# Variants of a minibinder against a Rhizobium phage ABA sandwich domain-containing protein

Target sequence: MTIEDIIETLEKTDMPDGRIDAFITCAFLLKQLRPAEPTDFDGPHDYMPSSIRSQHGFLMARPFTHDVNHAIDLCREVRPDAVWHLARGRQTSDDWLYGAQLREIEDGENVLGEAESNHAALALTLAALRAHVAAG

Starting binder sequence: MTDEELREAVLKEIREALKGVRPKVRGIIMDFDPDPDDPDAGGSITFFDENGEELLTVKNAAEVLKAHRKYVFSELSKVIAEKN

Predicted structure:
Amino acid sequence: MTIEDIIETLEKTDMPDGRIDAFITCAFLLKQLRPAEPTDFDGPHDYMPSSIRSQHGFLMARPFTHDVNHAIDLCREVRPDAVWHLARGRQTSDDWLYGAQLREIEDGENVLGEAESNHAALALTLAALRAHVAAG
Amino acid sequence: MTDEELREAVLKEIREALKGVRPKVRGIIMDFDPDPDDPDAGGSITFFDENGEELLTVKNAAEVLKAHRKYVFSELSKVIAEKN
Repeated sequence: MTIEDIIETLEKTDMPDGRIDAFITCAFLLKQLRPAEPTDFDGPHDYMPSSIRSQHGFLMARPFTHDVNHAIDLCREVRPDAVWHLARGRQTSDDWLYGAQLREIEDGENVLGEAESNHAALALTLAALRAHVAAG
Repeated sequence: MTDEELREAVLKEIREALKGVRPKVRGIIMDFDPDPDDPDAGGSITFFDENGEELLTVKNAAEVLKAHRKYVFSELSKVIAEKN
């Protein structure tokens, strides 16, 4: 699964996704490892979408699409030369719209990546992934 | 007071508050529509360091920021660049 595939999937679902978290974790942090497949487990009940296959067992993916602090860490990993921005506004009494941007530290007019989502961590993760793809 | 003057006053307050902060700013969270049931919530801007630790919160800025949303990110980026 490419980074572009990850972006497209998150755009379509607009939902936190543990399997996507596993792909992101392997792409950026655990480059020698792969997300676990259902066939890596003894039965279908044991499969965890957010798990990563290692030499001696399983690791848990970082919850980038679920947790704002981990999404911020991804922003810093992808573009250490950026300031991350997160803004929120209420759409309804119970619903929020989040906007995320990575802007260049030395030229704040330069938006490196941006996204909107109903989920804060997803907005930041998408903005980071888009900034990564744009950098080449 | 014009919308421009209100924006400049908020940016001036932020600039002055950031003078007392040693770590560089690496992140910003802006809350445009705070909980209406919270009598102290007038909207806020929170600034974060390179470790994701909170450096400063400027309260009661939401009304001005909401009115000037398209310029706020650019203007804050200029303030941060000057600070850093």

All structures and effects on binding described here are computed predictions, not measurements.

## Helix 3 and the loop around position 51

How should the variant with S to D at binder position 74 rank against the template (the best design so far, here the starting one)?

Result: Level with it in predicted binding. In helix 3, S74 hydrogen-bonds to target E109, whereas D74 forms a salt bridge with target R103. One polar contact seems to substitute for the other, and the template is unchanged.

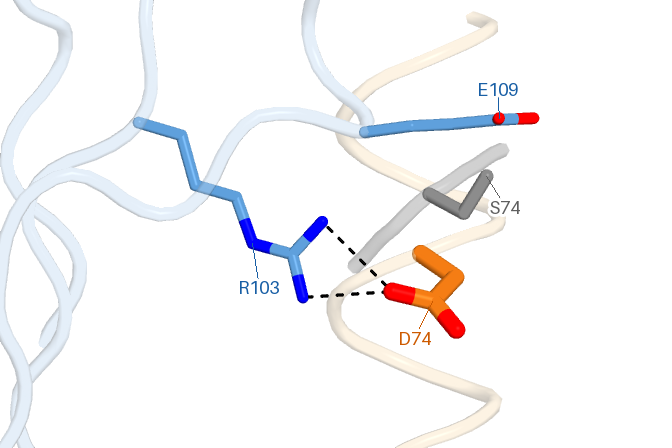
S to D at position 74, with the old side chain gray, the new one orange and target R103 and E109 blue. Throughout, dashed lines are the polar contacts of just the one model drawn; only those that persist from model to model count as bonds in the text.

True or false: N to R at binder position 51 changes binding very little.

Result: True, as modelled. This loop residue only grazes target R76 in either form. Binder S74 loses its hydrogen bond to target E109 at no evident cost, and N51 stays.

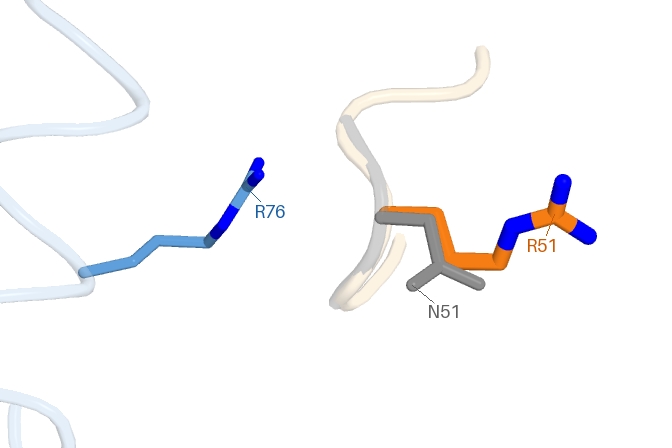
N to R at position 51, with target R76.

## Strand 1 and its surroundings

Good or bad for binding: I to R at binder position 28?

Result: Bad, by a large predicted margin. I28 lies in strand 1, where its backbone hydrogen-bonds to target W84 and L86 and it rests against target H85. The arginine variant yields no reliable binding pose, so its contacts are unknown. A long, charged side chain probably cannot be accommodated where the strands pair. The mutation is dropped.

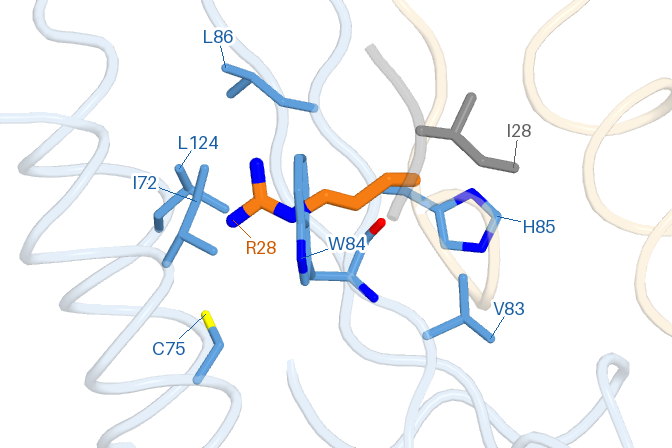
I to R at position 28, laid onto the template's pose, with target I72, C75, V83, W84, H85, L86 and L124.

Does F to L at binder position 73 hurt binding?

Result: No, it is predicted to be essentially neutral. F73, in helix 3, lies against target A87, Q101 and R103, while the smaller leucine hardly reaches R103. Contact with target V83 also passes from binder I80 to I28. These contacts do not explain why losing the ring costs so little. F73 stays.

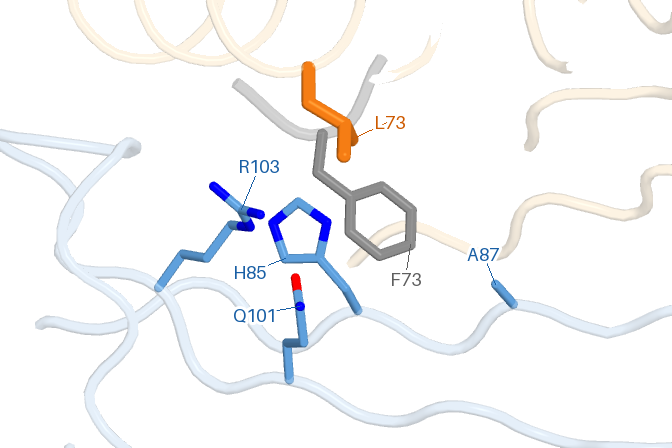
F to L at position 73, with target H85, A87, Q101 and R103.

Could N to D at binder position 51 boost affinity for the target?

Result: No, predicted binding stays level. The loop residue remains at the fringe of target R76 without forming a salt bridge, and binder S74 again loses its hydrogen bond to target E109. Neither charge matters here, probably because the contact is so marginal. The template keeps N51.

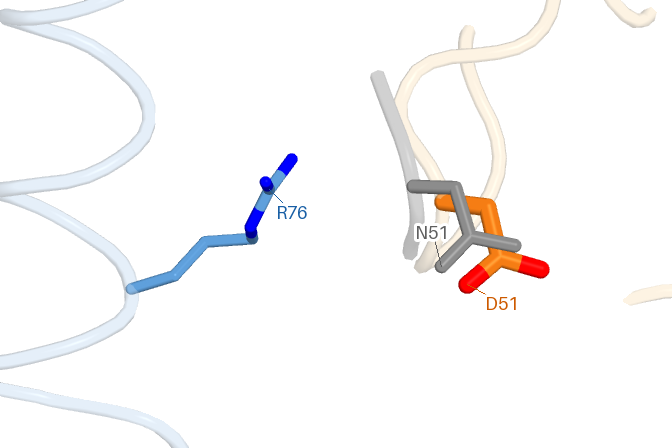
N to D at position 51, with target R76.

How would I to V at binder position 28 change the interaction?

Result: It is predicted to strengthen it. Valine preserves the backbone hydrogen bonds to target W84 and L86 and the packing against H85. Further along, binder F32 gains contact with target R88, while binder D33 loses contact with target G89. Valine retains the branched beta carbon that suits a strand, and its smaller size may let the strands settle together more easily. V28 joins the template.

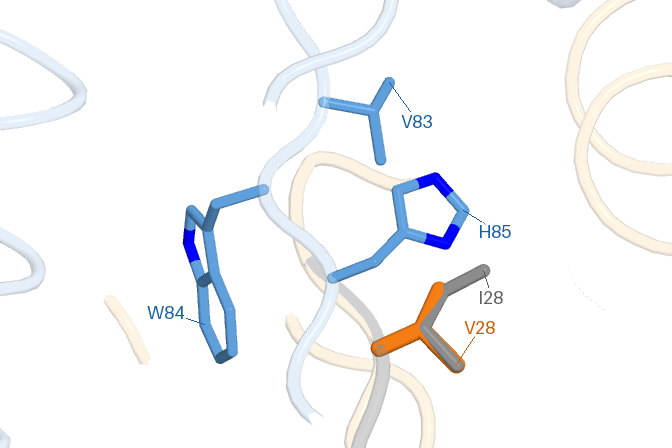
I to V at position 28, with target V83, W84 and H85.

How should the variant with I to F at binder position 29 rank against the template?

Result: Above it in predicted binding. This strand residue shifts its packing from target W84 and L86 to L86 and R88. Binder D31 also gains packing against R88, while binder R26 loses a hydrogen bond to target W84. The flat ring plausibly offers a broader surface to the leucine and the long arginine side chain. F29 is carried forward with V28.

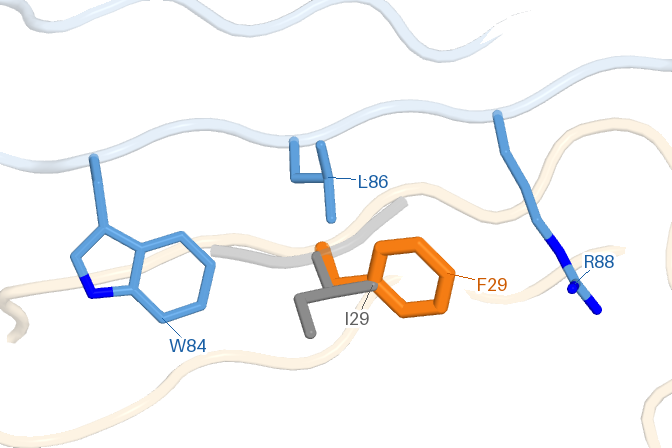
I to F at position 29, with target W84, L86 and R88.

True or false: R to I at binder position 26 changes binding very little.

Result: True, according to the prediction. Both residues pair with the backbone of target W84, although packing moves from target I105 to R76. Binder E50 loses its hydrogen bond to R76, and binder K78 gains contact with target E109. The strand pairing may matter more here than the side chain. R26 stays.

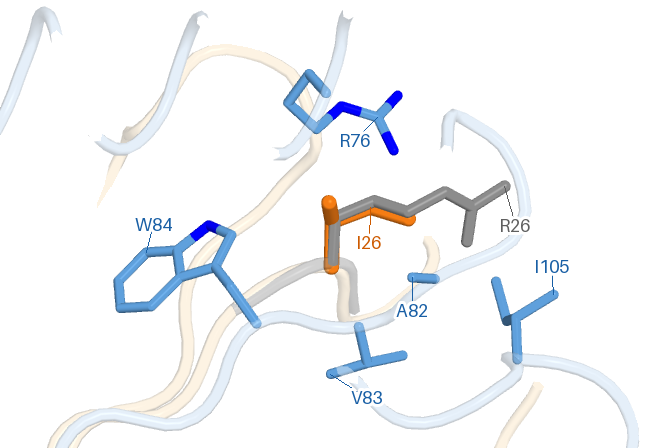
R to I at position 26, with target R76, A82, V83, W84 and I105.

Good or bad for binding: G to F at binder position 27?

Result: Bad, as modelled. Glycine in strand 1 only brushes target V83 and W84, whereas phenylalanine presses against target I72, W84, L86 and L124. Among other shifts, binder F48 loses contact with W84, and binder D33 trades its salt bridge with target R90 for a hydrogen bond to that residue's backbone. The new ring may displace packing that was already useful, so G27 stays.

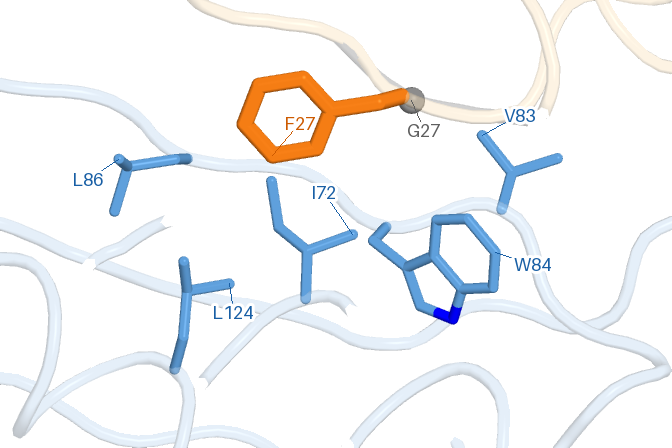
G to F at position 27, with target I72, V83, W84, L86 and L124.

Does D to M at binder position 31 hurt binding?

Result: No, the computed effect is essentially neutral. Methionine still lies against target R88 but cannot form the aspartate's salt bridge. Binder D33 also exchanges its salt bridge with target R90 for a hydrogen bond to the backbone. Charge pairing at this end of the strand seems dispensable, though the template keeps D31.

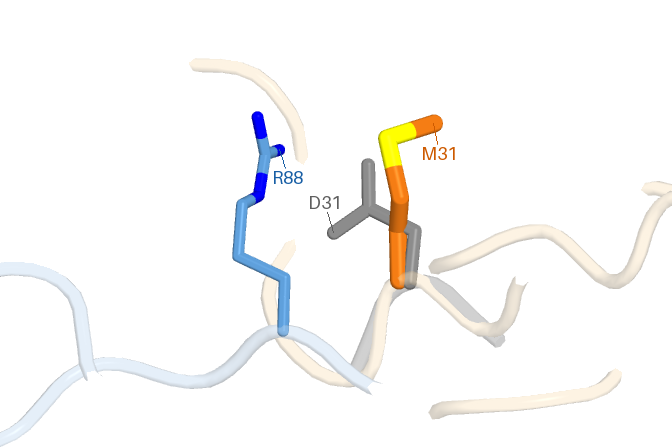
D to M at position 31, with target R88.

## The flanks of the paired strands

Could F to W at binder position 73 boost affinity?

Result: No, binding is expected to stay level. In the current template, F73 rests against target H85, A87 and Q101. Tryptophan keeps these contacts and also reaches target R103. The site apparently has room for a larger ring without rewarding it, and F73 stays.

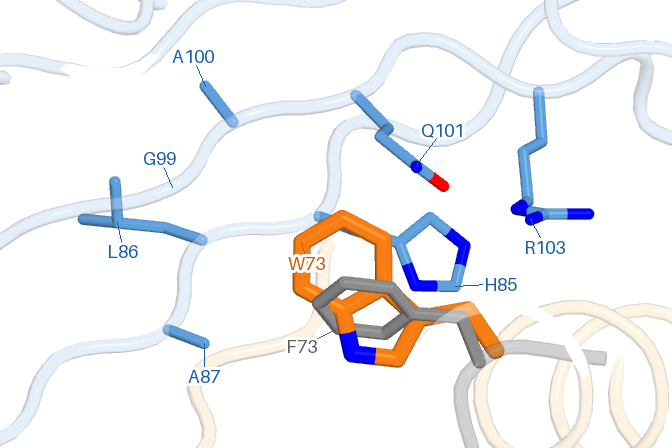
F to W at position 73, with target H85, L86, A87, G99, A100, Q101 and R103.

How would G to Y at binder position 52 change the interaction?

Result: It is predicted to change little. The loop glycine scarcely meets target R76, while tyrosine packs against target I72 and D73 and hydrogen-bonds to D73 and R76. Elsewhere, binder R26 and K78 gain contacts, and binder S77 loses its hydrogen bond to target G108. The contacts do not explain why a broader interface brings no gain. G52 stays.

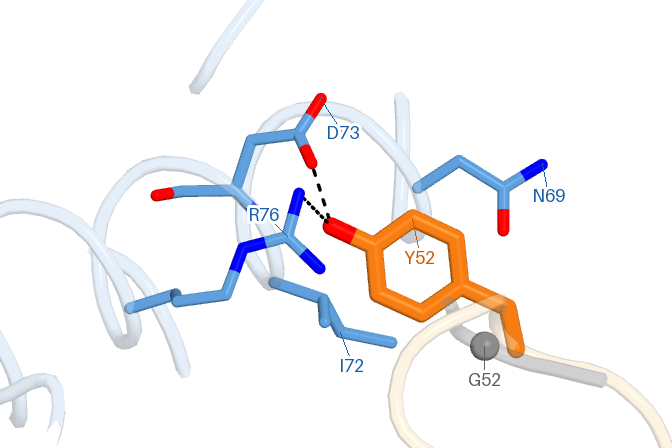
G to Y at position 52, with target N69, I72, D73 and R76.

## Where strand 1 and helix 3 meet target A87

How should the variant with M to V at binder position 30 rank against the template?

Result: Above it in predicted binding. Both residues hydrogen-bond through the backbone to target L86 and R88 and rest on A87. The differences lie nearby: binder F73 gains contact with target L86 and G99, binder D33 swaps its salt bridge for a hydrogen bond to the backbone of target R90, and binder S77 loses its hydrogen bond to target G108. Compact, beta-branched valine may steady the strand and leave room for F73. V30 joins V28 and F29 in the template.

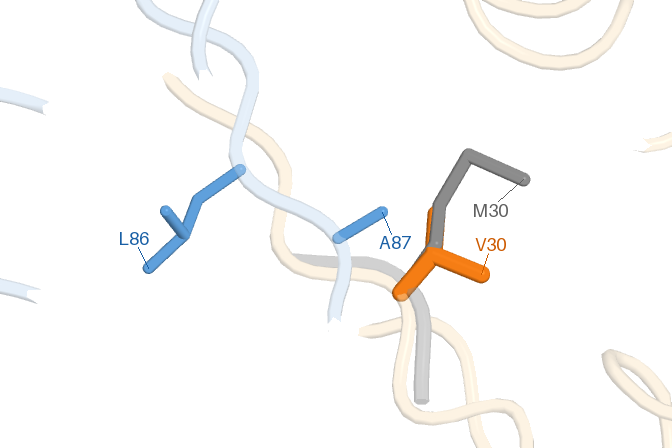
M to V at position 30, with target L86 and A87.

True or false: V to L at binder position 30 changes binding very little.

Result: False; predicted binding deteriorates. Leucine keeps the same backbone bonds and the contact with target A87. Binder F73 even gains contact with target R103, and binder K78 a salt bridge with target E109. The contacts do not account for the loss, but leucine, like methionine, is larger than valine and lacks its beta branch. V30 stays.

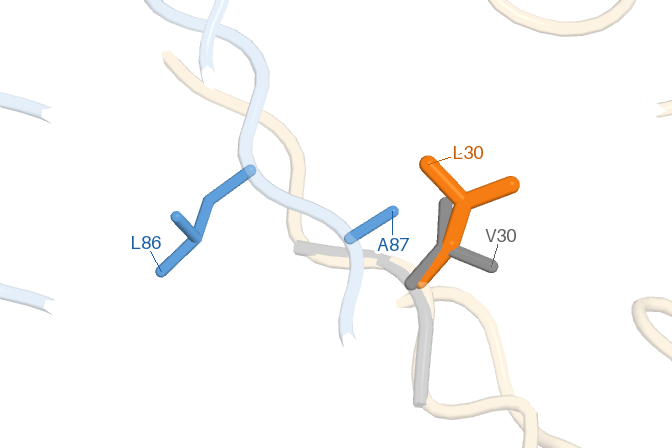
V to L at position 30, with target L86 and A87.

Good or bad for binding: V to Y at binder position 30?

Result: Bad, in the prediction. Tyrosine maintains the strand pairing and adds packing and a hydrogen bond with target H85, while binder K78 engages target E109. However, binder F73 loses contact with target L86 and G99, which suggests crowding between the rings. The template keeps valine, the smallest residue tried here.

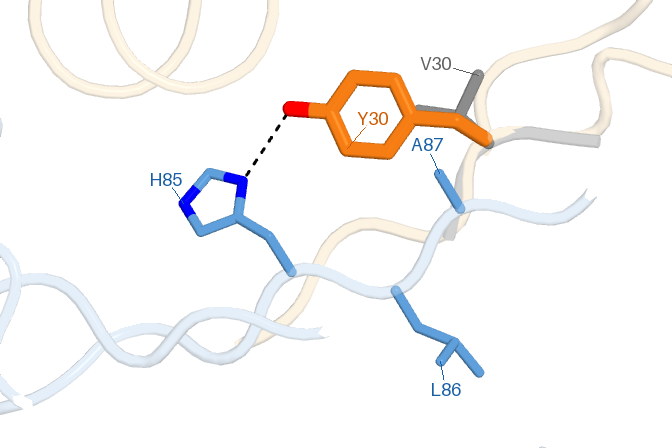
V to Y at position 30, with target H85, L86 and A87.

Does F to S at binder position 73 hurt binding?

Result: Yes, predicted binding suffers. F73 now covers target H85, L86, A87, G99, A100 and Q101, whereas serine touches only H85 and R103. Since leucine and tryptophan are tolerated in earlier templates, this position probably needs hydrophobic bulk more than a particular ring. F73 stays.

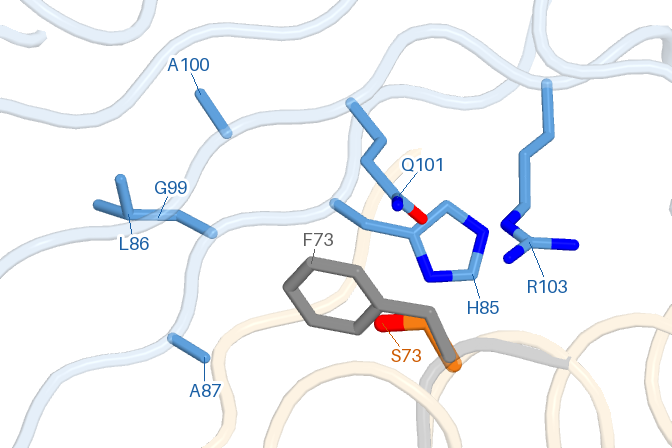
F to S at position 73, with target H85, L86, A87, G99, A100, Q101 and R103.

## The rim of the interface

Could A to I at binder position 81 boost affinity?

Result: No, it is predicted to reduce binding. A81, in helix 3, has no consistent contact with the target, and isoleucine only skims target I105 and G108. Meanwhile, neighbouring binder I80 loses its packing against target V83. The added bulk may nudge the helix away from a useful contact, so A81 stays.

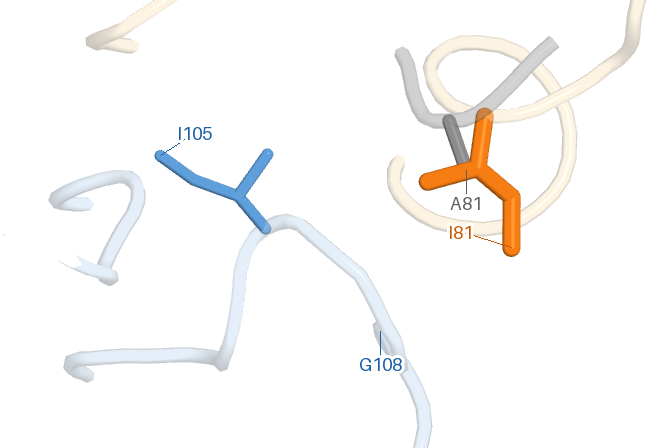
A to I at position 81, with target I105 and G108.

How would D to N at binder position 33 change the interaction?

Result: Hardly at all, as computed. In the loop after strand 1, D33 touches target G89, R90 and W96 and hydrogen-bonds to the R90 backbone. Asparagine gives up G89 but still contacts R90 and W96 and hydrogen-bonds to R90. A polar side chain of similar size seems sufficient without the charge. D33 stays.

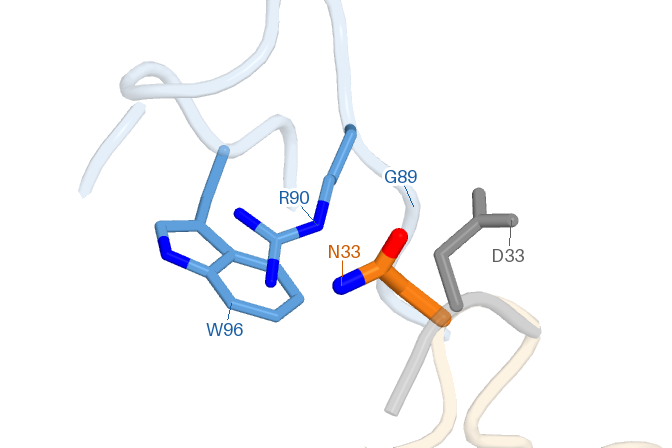
D to N at position 33, with target G89, R90 and W96.

## The interface as a whole

The best design carries I to V at position 28, I to F at position 29 and M to V at position 30. Its predicted binding is far better than that of the starting design, and its interface is modelled with confidence.

Final binder sequence: MTDEELREAVLKEIREALKGVRPKVRGVFVDFDPDPDDPDAGGSITFFDENGEELLTVKNAAEVLKAHRKYVFSELSKVIAEKN

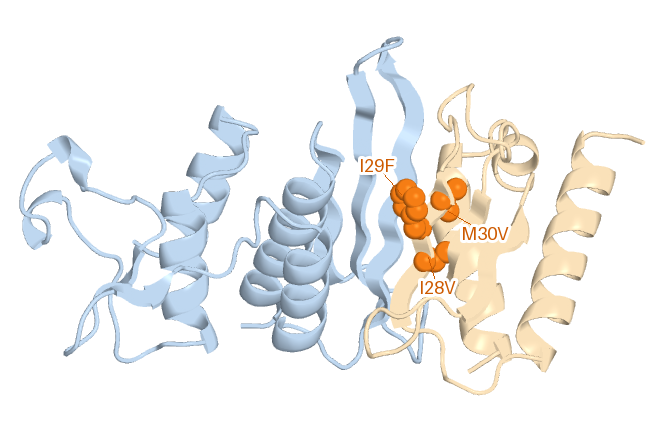
The final complex, with the target pale blue, the binder pale orange and the side chains that differ from the start as orange spheres.

The predictions favor a binder that lays a strand alongside target W84 to R88, with backbone hydrogen bonds from binder positions 26, 28, 30 and 32. Among the residues tried, they prefer compact valines at 28 and 30, against target H85 and A87, and phenylalanine at 29, against target L86 and R88.

Helix 3 supports this pairing with a sizeable hydrophobic residue at binder position 73, together with S77 hydrogen-bonded to target H85 and I80 against target V83. Binder F48 packs against target W84. Binder positions 26, 31, 33, 51, 52 and 74 tolerate the mutations tried, and adding charge or contacts there brings no predicted gain.

On the binder, the predictions argue most strongly against arginine at 28, and also against phenylalanine at 27, larger replacements for valine at 30, serine at 73 and isoleucine at 81. They favor a close fit along the paired strands over added bulk that disturbs neighbouring contacts.